# Reshaping a nanobody against an aconitase X swivel domain

A tyrosine at the end of a helix marks this site on an aconitase X swivel domain-containing protein from Phyllobacteriaceae. Beside it lie a proline-bearing loop, several arginines and a strand carrying two cysteines.

Target: MTPSDVRTTGVDVLVPGQCCGKPMQIEPLSFWGGFDSSDGRVIDRFHPAHTISLTGHILFMAHARGSSSGASVLAEAIRLRTAPAAFCLLQRDAIIAIGAMVAQRLYALPCPVLVFRDADRWSDLATQNRLRIDATPDGVDIEA

Starting nanobody: EVQLVESGGGLVQAGGSLRLSCVASGIDISRYSVAWYRQPPGNERDWVATIWQDLARPADSVKGRFTVSRDNAKNTLYLQMNSLEPEDTATYYCWDHFNNIWGQGTLVTVSS

Here is the predicted structure of the unmutated complex.
Amino acid sequence: MTPSDVRTTGVDVLVPGQCCGKPMQIEPLSFWGGFDSSDGRVIDRFHPAHTISLTGHILFMAHARGSSSGASVLAEAIRLRTAPAAFCLLQRDAIIAIGAMVAQRLYALPCPVLVFRDADRWSDLATQNRLRIDATPDGVDIEA
Amino acid sequence: EVQLVESGGGLVQAGGSLRLSCVASGIDISRYSVAWYRQPPGNERDWVATIWQDLARPADSVKGRFTVSRDNAKNTLYLQMNSLEPEDTATYYCWDHFNNIWGQGTLVTVSS
């Protein structure tokens, strides 16, 4: 067991929360039309992760695709416990953030949303076997 | 090591009440999201209620009848179940969202 760097500068916390999970890196996905909230699977037939379950994973995705309706899909998935445990992005995304914040307020279920400014750090974390995220409005601790 | 141990289940008649407890060790439940789920016989595990920080949220199906609470000094999560119905028959589990750890469950049987 090797300690990881837990004090990561250059990471913005869009939505605070605490979780753990296995990281999974995917190509950008639209939650509207590309994700099934009922079972947590990618349903976009042209997406490389088609049929893969995102449930419980810490999702590494450079950015999201698609329309504003993705927020409601994500919030429903969080309610159903089929959503990713967290989002690690390279670009700010209001749709993902709103979906996660709504679910927190309605269901008391955290789903932290982070934005990394350092793509190398982001890529390295995506390869770990498991991550623990403890994000507050002031910053984040990430442990592998 | 995080451990969650549920207790308080049993047989109760419809309309009755029951209080479940989940004692946690290895995690401070005052900081993290902890929840009650239930698995009716032959069915999938369903969300019942969650408490996180100052938020307590029951599922729509039990709203007004079930109340989730905790005692931080005892590191214990509670589920107060009132006006029980036979449909509430299930094994009840507590769940630690942060570590993705479940308890072993406690059986609640509601007889008509």

All structures and effects described here come from prediction, not experiment. Numbering runs sequentially along each chain, without an antibody scheme. Each step makes substitutions in the current lead, the best nanobody so far.

## Trp52Tyr, Leu55Gln, Arg57Ala

In CDR2, Trp52 hydrogen-bonds to target Gln18, Leu55 rests on target Ala108, and Arg57 hydrogen-bonds to the backbone of target Arg105 and Leu106. What happens if all three shrink?

Computed binding goes down, and no reliable pose emerges. Alanine cannot reproduce the arginine's hydrogen bonds, which may explain the loss.

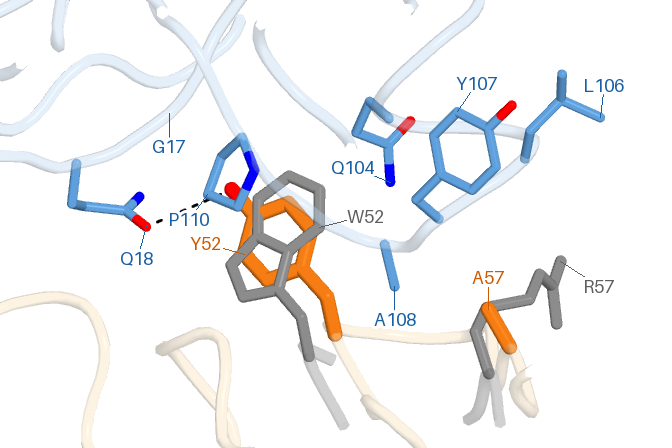
Trp52Tyr and Arg57Ala near target Gln18, Leu106 and Ala108, with old side chains gray, new ones orange and target residues blue. Dashes in these pictures mark polar contacts in a single prediction; some don't hold up in repeat predictions, and the text doesn't count them.

## Arg57Lys, Asn99Asp, Asn100Ile

Arg57 also lies along target Leu106 to Ala108. In CDR3, Asn99 hydrogen-bonds to target Arg132 and Asn100 grazes target Cys20. How do lysine, aspartate and isoleucine fare there?

The set is computed to be unfavorable, with an uncertain pose. Lysine keeps the charge, but perhaps the backbone contact needs arginine's broad hydrogen-bonding head.

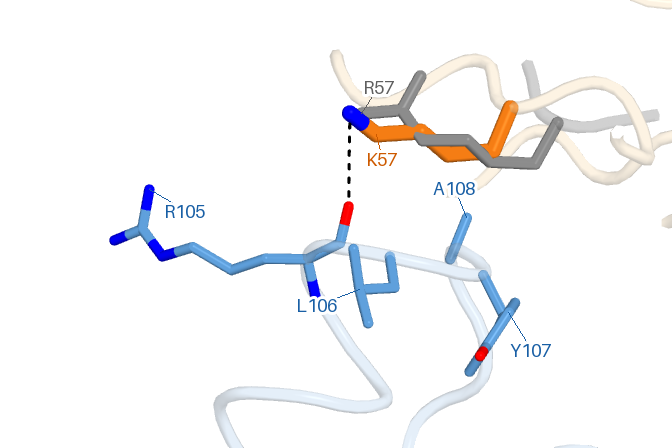
Arg57Lys beside target Arg105 through Ala108.

## Trp52Tyr, Ala56Thr, Phe98Tyr

Trp52 covers target Gln104, Ala108 and Pro110, Phe98 meets target Gln18, Cys19 and Arg132, and Ala56 has no steady partner. What do three new hydroxyls do?

They are predicted to boost binding, and this becomes the current lead. Tyr52 preserves the tryptophan's contacts. Tyr98 lies along target Gln18 to Cys20 and forms a backbone-to-backbone hydrogen bond with Cys20, while the nanobody's Thr50 gains one to the backbone of target Tyr107. Thr56 stays clear of the target. The added bonds plausibly help, though no substitution can be credited alone.

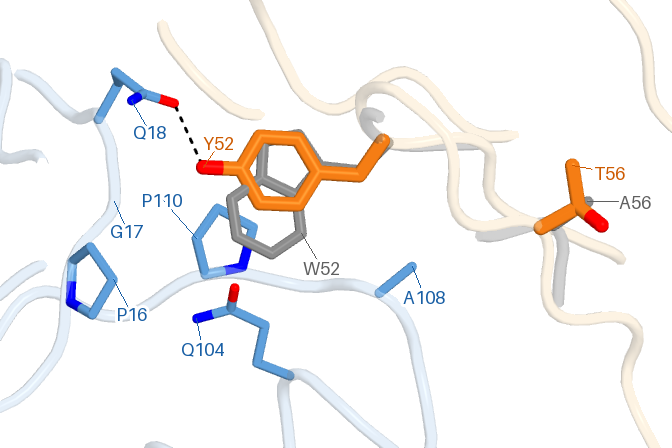
Trp52Tyr and Ala56Thr with target Gln18, Gln104, Ala108 and Pro110.

## Thr50Val, Leu55Tyr, Tyr98Arg

Thr50 now holds the backbone of target Tyr107, Leu55 touches target Ala108, and Tyr98 lines the target strand. How does replacing them play out?

Computed binding drops sharply, leaving no dependable pose. Valine lacks threonine's hydroxyl, and Arg98 may be repelled by target Arg132.

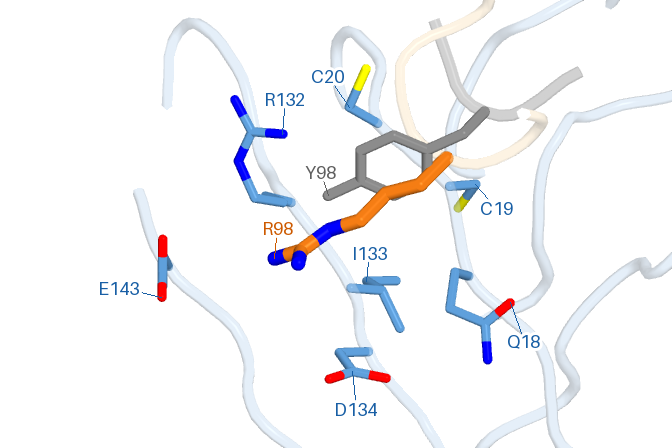
Tyr98Arg near target Gln18, Cys19, Cys20 and Arg132.

## Tyr52Lys, Leu55Asn, Arg57Glu

Tyr52 and Leu55 meet target Ala108, while Arg57 bonds to the backbone of target Arg105, close to its positive charge. What comes of a polar set that reverses the charge at 57?

It is computed to be strongly unfavorable, and the pose is unresolved. Glutamate cannot donate a hydrogen bond to a backbone carbonyl, which may matter more than charge.

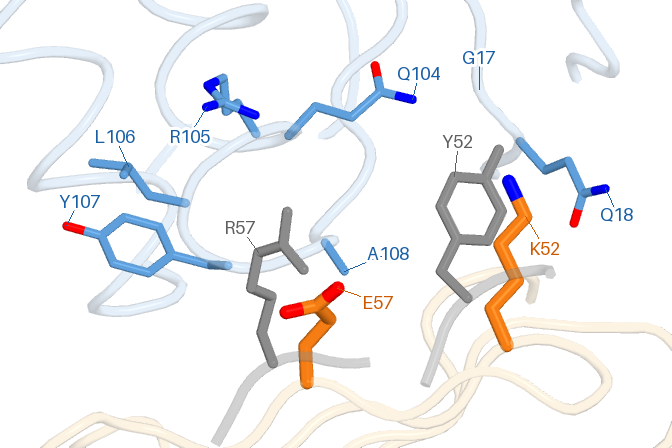
Arg57Glu and Tyr52Lys near target Gln18, Arg105 and Ala108.

## Arg31Asn, Tyr52Leu, Tyr98Arg

Arg31 in CDR1 forms a salt bridge with target Asp134, and both tyrosines contact target Gln18. What follows when all three change?

The trio is predicted to diminish binding greatly. No trustworthy pose remains, possibly because the salt bridge and two rings go at once.

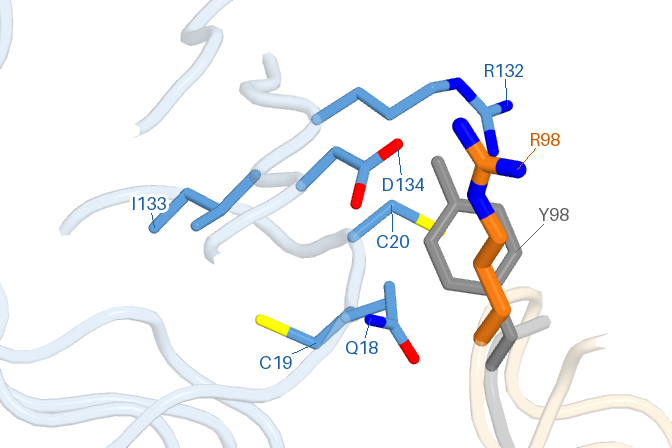
Tyr98Arg beside target Gln18, Cys20, Arg132 and Asp134.

## Tyr52Asp, Leu55Tyr, Tyr98Ser

Tyr52 covers target Pro110, Tyr98 the target's cysteines, and Leu55 target Ala108. Suppose both tyrosines become small and polar while 55 gains a ring: which way does the prediction move?

Computed binding goes far down, without a settled pose. Aspartate and serine probably leave too much surface uncovered.

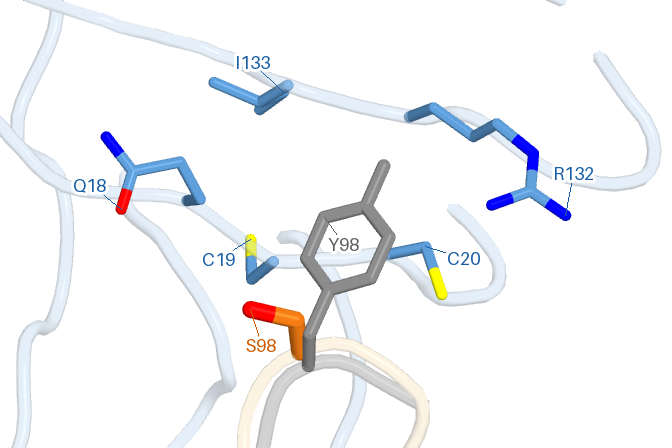
Tyr98Ser, overlaid on the earlier pose, near target Gln18, Cys19 and Cys20.

## Arg57Tyr, Tyr98Asn, Asn99Tyr

Arg57 follows the end of the target helix, Tyr98 follows the strand, and Asn99 only brushes target Cys20, Arg130 and Arg132. What does redistributing the rings do?

This is computed to be highly unfavorable, and the placement is uncertain. New rings at 57 and 99 seem unable to replace the original contacts.

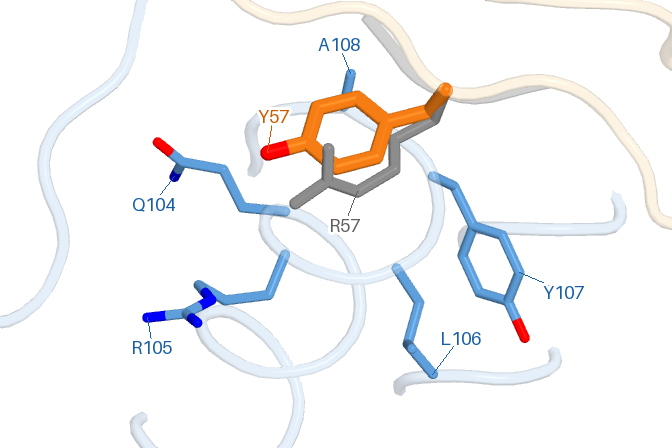
Arg57Tyr, overlaid on the earlier pose, beside target Arg105 through Ala108.

## Ser33Phe, Leu55Phe, Tyr98Gln

Ser33 hydrogen-bonds to the backbone of target Ala108 and touches Pro110. Leu55 also meets that alanine, and Tyr98 meets target Cys20. How do two phenylalanines and a glutamine compare?

Computed binding falls steeply, with no convincing pose. Phe33 may crowd the target loop, and another ring is lost at 98.

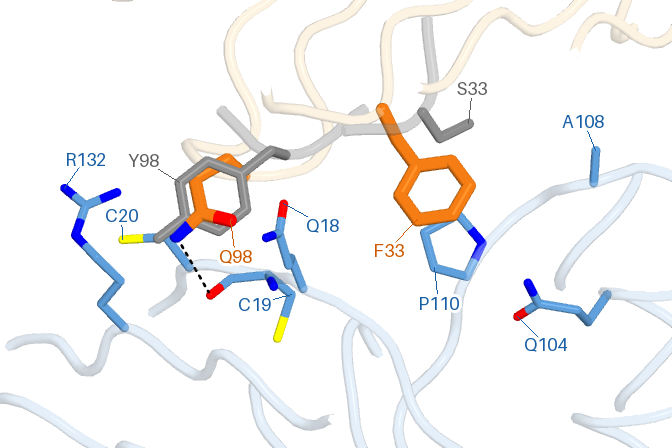
Tyr98Gln and Ser33Phe near target Gln18, Cys20, Ala108 and Pro110.

## Val34Met, Leu55Gln, His97Asn

Val34 makes no lasting contact, Leu55 leans on target Ala108, and His97 touches target Pro110 and hydrogen-bonds to its backbone. What is the effect of changing these three?

They are predicted to boost binding substantially, giving a new lead. Asn97 keeps the backbone bond and nestles against target Leu109, while Met34 and Gln55 make no steady contact. Elsewhere, the nanobody's Tyr37 bonds to the backbone of target Arg79, its Asp46 forms a salt bridge with that arginine, and its Asn99 bonds to target Arg130. Tyr52 loses target Gln104. These scattered changes suggest the whole nanobody sits better.

Both Trp52Tyr and Leu55Gln have now appeared in improved designs, which casts suspicion on Arg57Ala in the first step.

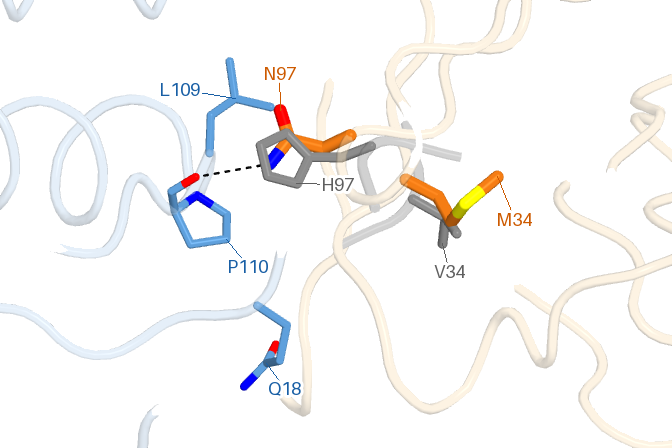
His97Asn and Val34Met with target Gln18, Leu109 and Pro110.

## Ser33Lys, Thr50Asp, Arg57Lys

Ser33, Thr50 and Arg57 bond to the target backbone at Ala108, Tyr107 and Arg105, respectively. How does the site respond to these charged replacements?

Computed binding goes down markedly, and no clear pose forms. Three backbone bonds are at risk, and burying new charges is probably costly.

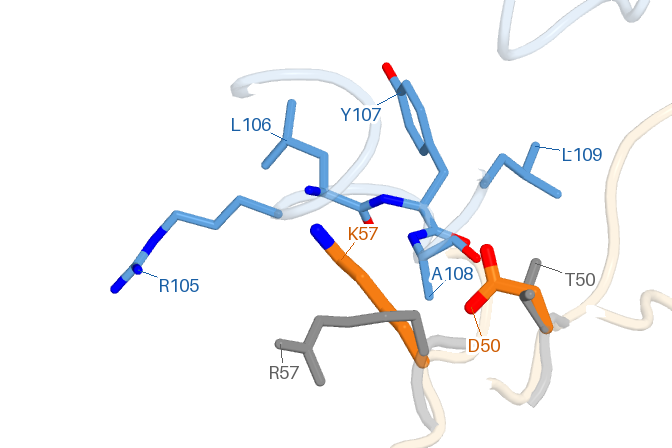
Arg57Lys and Thr50Asp, overlaid on the earlier pose, along target Arg105 through Leu109.

## Arg31Ser, Tyr98Arg, Asn99Thr

Arg31 pairs with target Asp134, Tyr98 with target Cys20, and Asn99 with target Arg130. What happens when these positions change together?

The result is computed to be very unfavorable, with the pose in doubt. Arg98 recurs in poor variants, suggesting a mismatch, although it never appears alone.

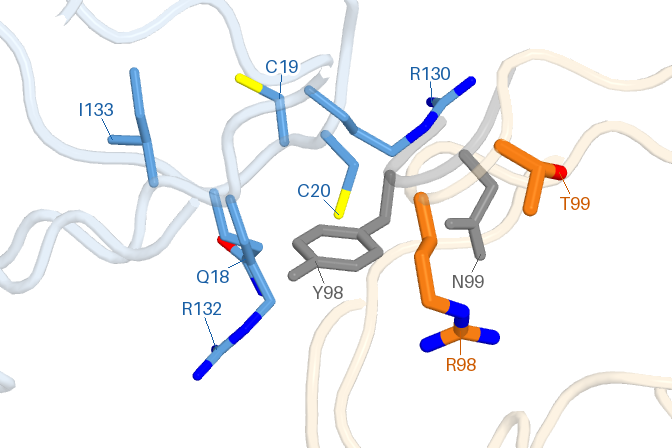
Tyr98Arg and Asn99Thr near target Cys20, Arg130 and Arg132.

## Tyr52Lys, Trp95Phe, Asn97Leu

Tyr52 bonds to target Gln18, Trp95 lies against target Arg81, and Asn97 bonds to the backbone of target Pro110. Where do these substitutions take the design?

They are predicted to diminish binding severely, and no firm pose is found. Leucine's side chain cannot hydrogen-bond, and lysine lacks a flat face, so either could be responsible.

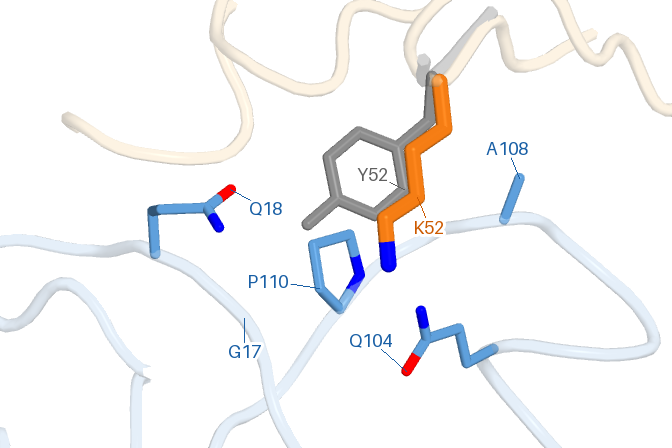
Tyr52Lys, overlaid on the earlier pose, near target Gln18, Ala108 and Pro110.

## Arg31Lys, Gln55Ile, Asn97Gln

Arg31 bridges to target Asp134, Gln55 has no regular partner, and Asn97 meets target Leu109 and Pro110. What do modest changes here produce?

Computed binding goes down a long way, although a pose persists. Lys31 keeps the salt bridge, and Ile55 adds contact with target Arg105 and Ala108. Gln97 touches Pro110 but loses the backbone bond, and the framework's bond and salt bridge to target Arg79 vanish. New hydrogen bonds to target Arg81 and Arg132 do not compensate. The longer amide may shift the nanobody's seating.

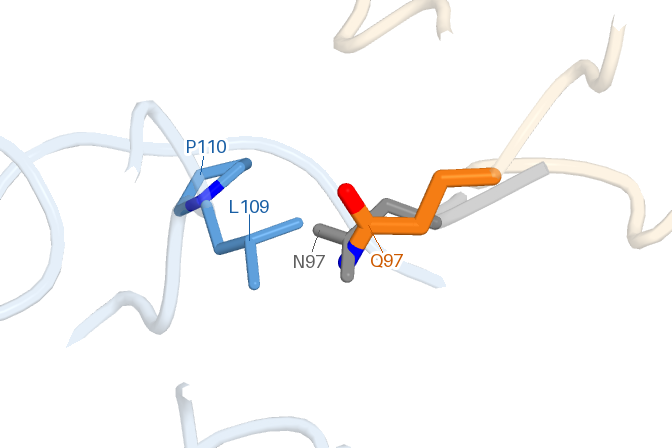
Asn97Gln beside target Leu109 and Pro110.

## Arg31Lys, Thr50Leu, Tyr98Lys

Arg31 engages target Asp134, Thr50 target Tyr107 to Leu109, and Tyr98 the target strand. How do two lysines and a leucine perform?

They are computed to be deeply unfavorable, yielding no credible pose. Since Lys31 can keep its salt bridge, the lost hydroxyl at 50 or ring at 98 is the likelier cause.

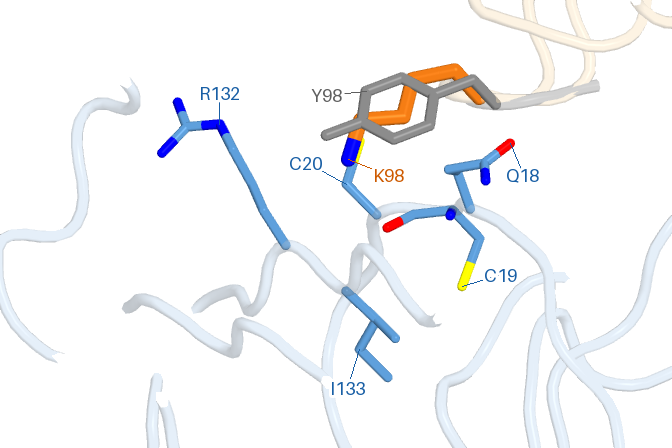
Tyr98Lys, overlaid on the earlier pose, near target Gln18, Cys20 and Arg132.

## Ser33Ala, Asp54Thr, Pro58Tyr

Ser33 bonds to the backbone of target Ala108 and touches Pro110, whereas Asp54 and Pro58 have no steady partners. What results from this combination?

Computed binding goes up, and the variant becomes the current lead. Ala33 gives up the hydrogen bond but still meets Pro110, and Tyr52 regains target Gln104. Thr54 and Tyr58 make no lasting contact. The contacts do not readily explain the gain, but the serine's bond appears dispensable.

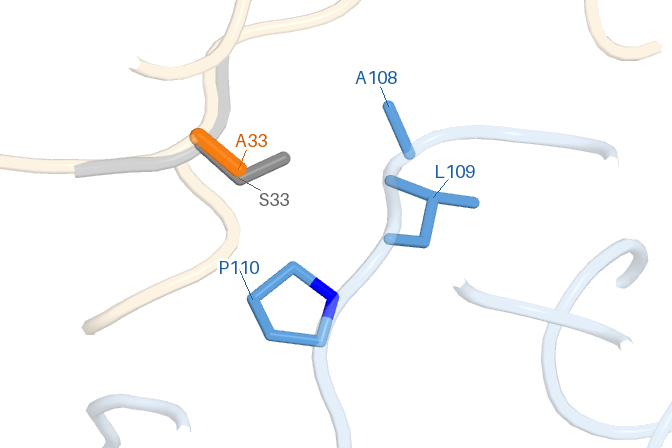
Ser33Ala beside target Ala108, Leu109 and Pro110.

## Tyr32Asn, Ala33Arg, Tyr52Lys

Tyr32 rests on target Gln18, Ala33 on target Pro110, and Tyr52 contacts both. What does a more polar trio do?

It is predicted to diminish binding heavily, with no reliable pose. Arg33 may be too large, and two rings leave Gln18.

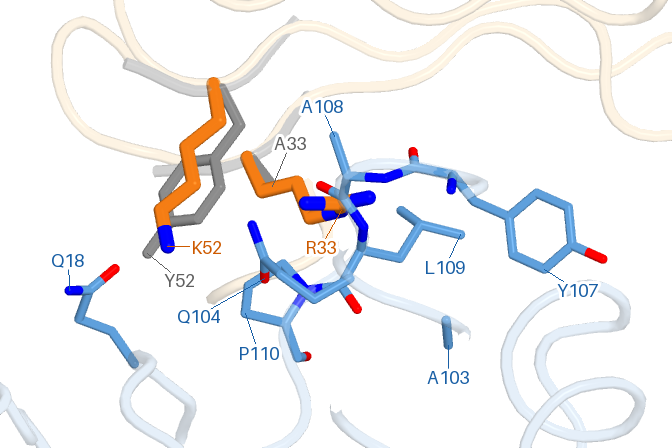
Tyr52Lys and Ala33Arg, overlaid on the earlier pose, near target Gln18, Ala108 and Pro110.

## What this target wants

The best design carries Ser33Ala, Val34Met, Trp52Tyr, Asp54Thr, Leu55Gln, Ala56Thr, Pro58Tyr, His97Asn and Phe98Tyr. Its computed binding is far above the starting nanobody's, and its interface is predicted with confidence.

Final nanobody: EVQLVESGGGLVQAGGSLRLSCVASGIDISRYAMAWYRQPPGNERDWVATIYQTQTRYADSVKGRFTVSRDNAKNTLYLQMNSLEPEDTATYYCWDNYNNIWGQGTLVTVSS

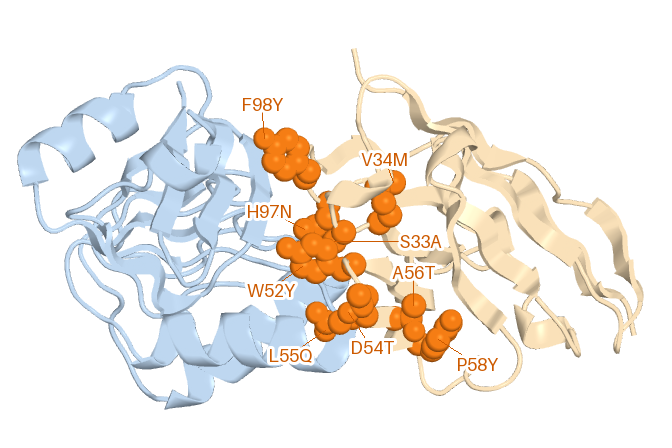
The final complex, with the target pale blue, the nanobody pale orange and side chains that differ from the start as orange spheres.

The predictions favor a binder that hydrogen-bonds to the target's exposed backbone: Arg57 to target Arg105, Thr50 to target Tyr107, Asn97 to target Pro110, and the main chain of Tyr98 to target Cys20. They favor rings at 52 and 98, joined by Tyr32 around target Gln18, and a small residue at 33 against target Pro110. The nanobody's Tyr37, Trp47, Trp95 and Trp102 cover target Arg79 and Arg81 between them, while position 55 needs no direct contact.

Since substitutions always come in groups, each preference is an inference. The predictions argue against nonaromatic residues at 52 or 98, bulk at 33, leucine or glutamine at 97, and replacing Thr50 or Arg57, even with close relatives.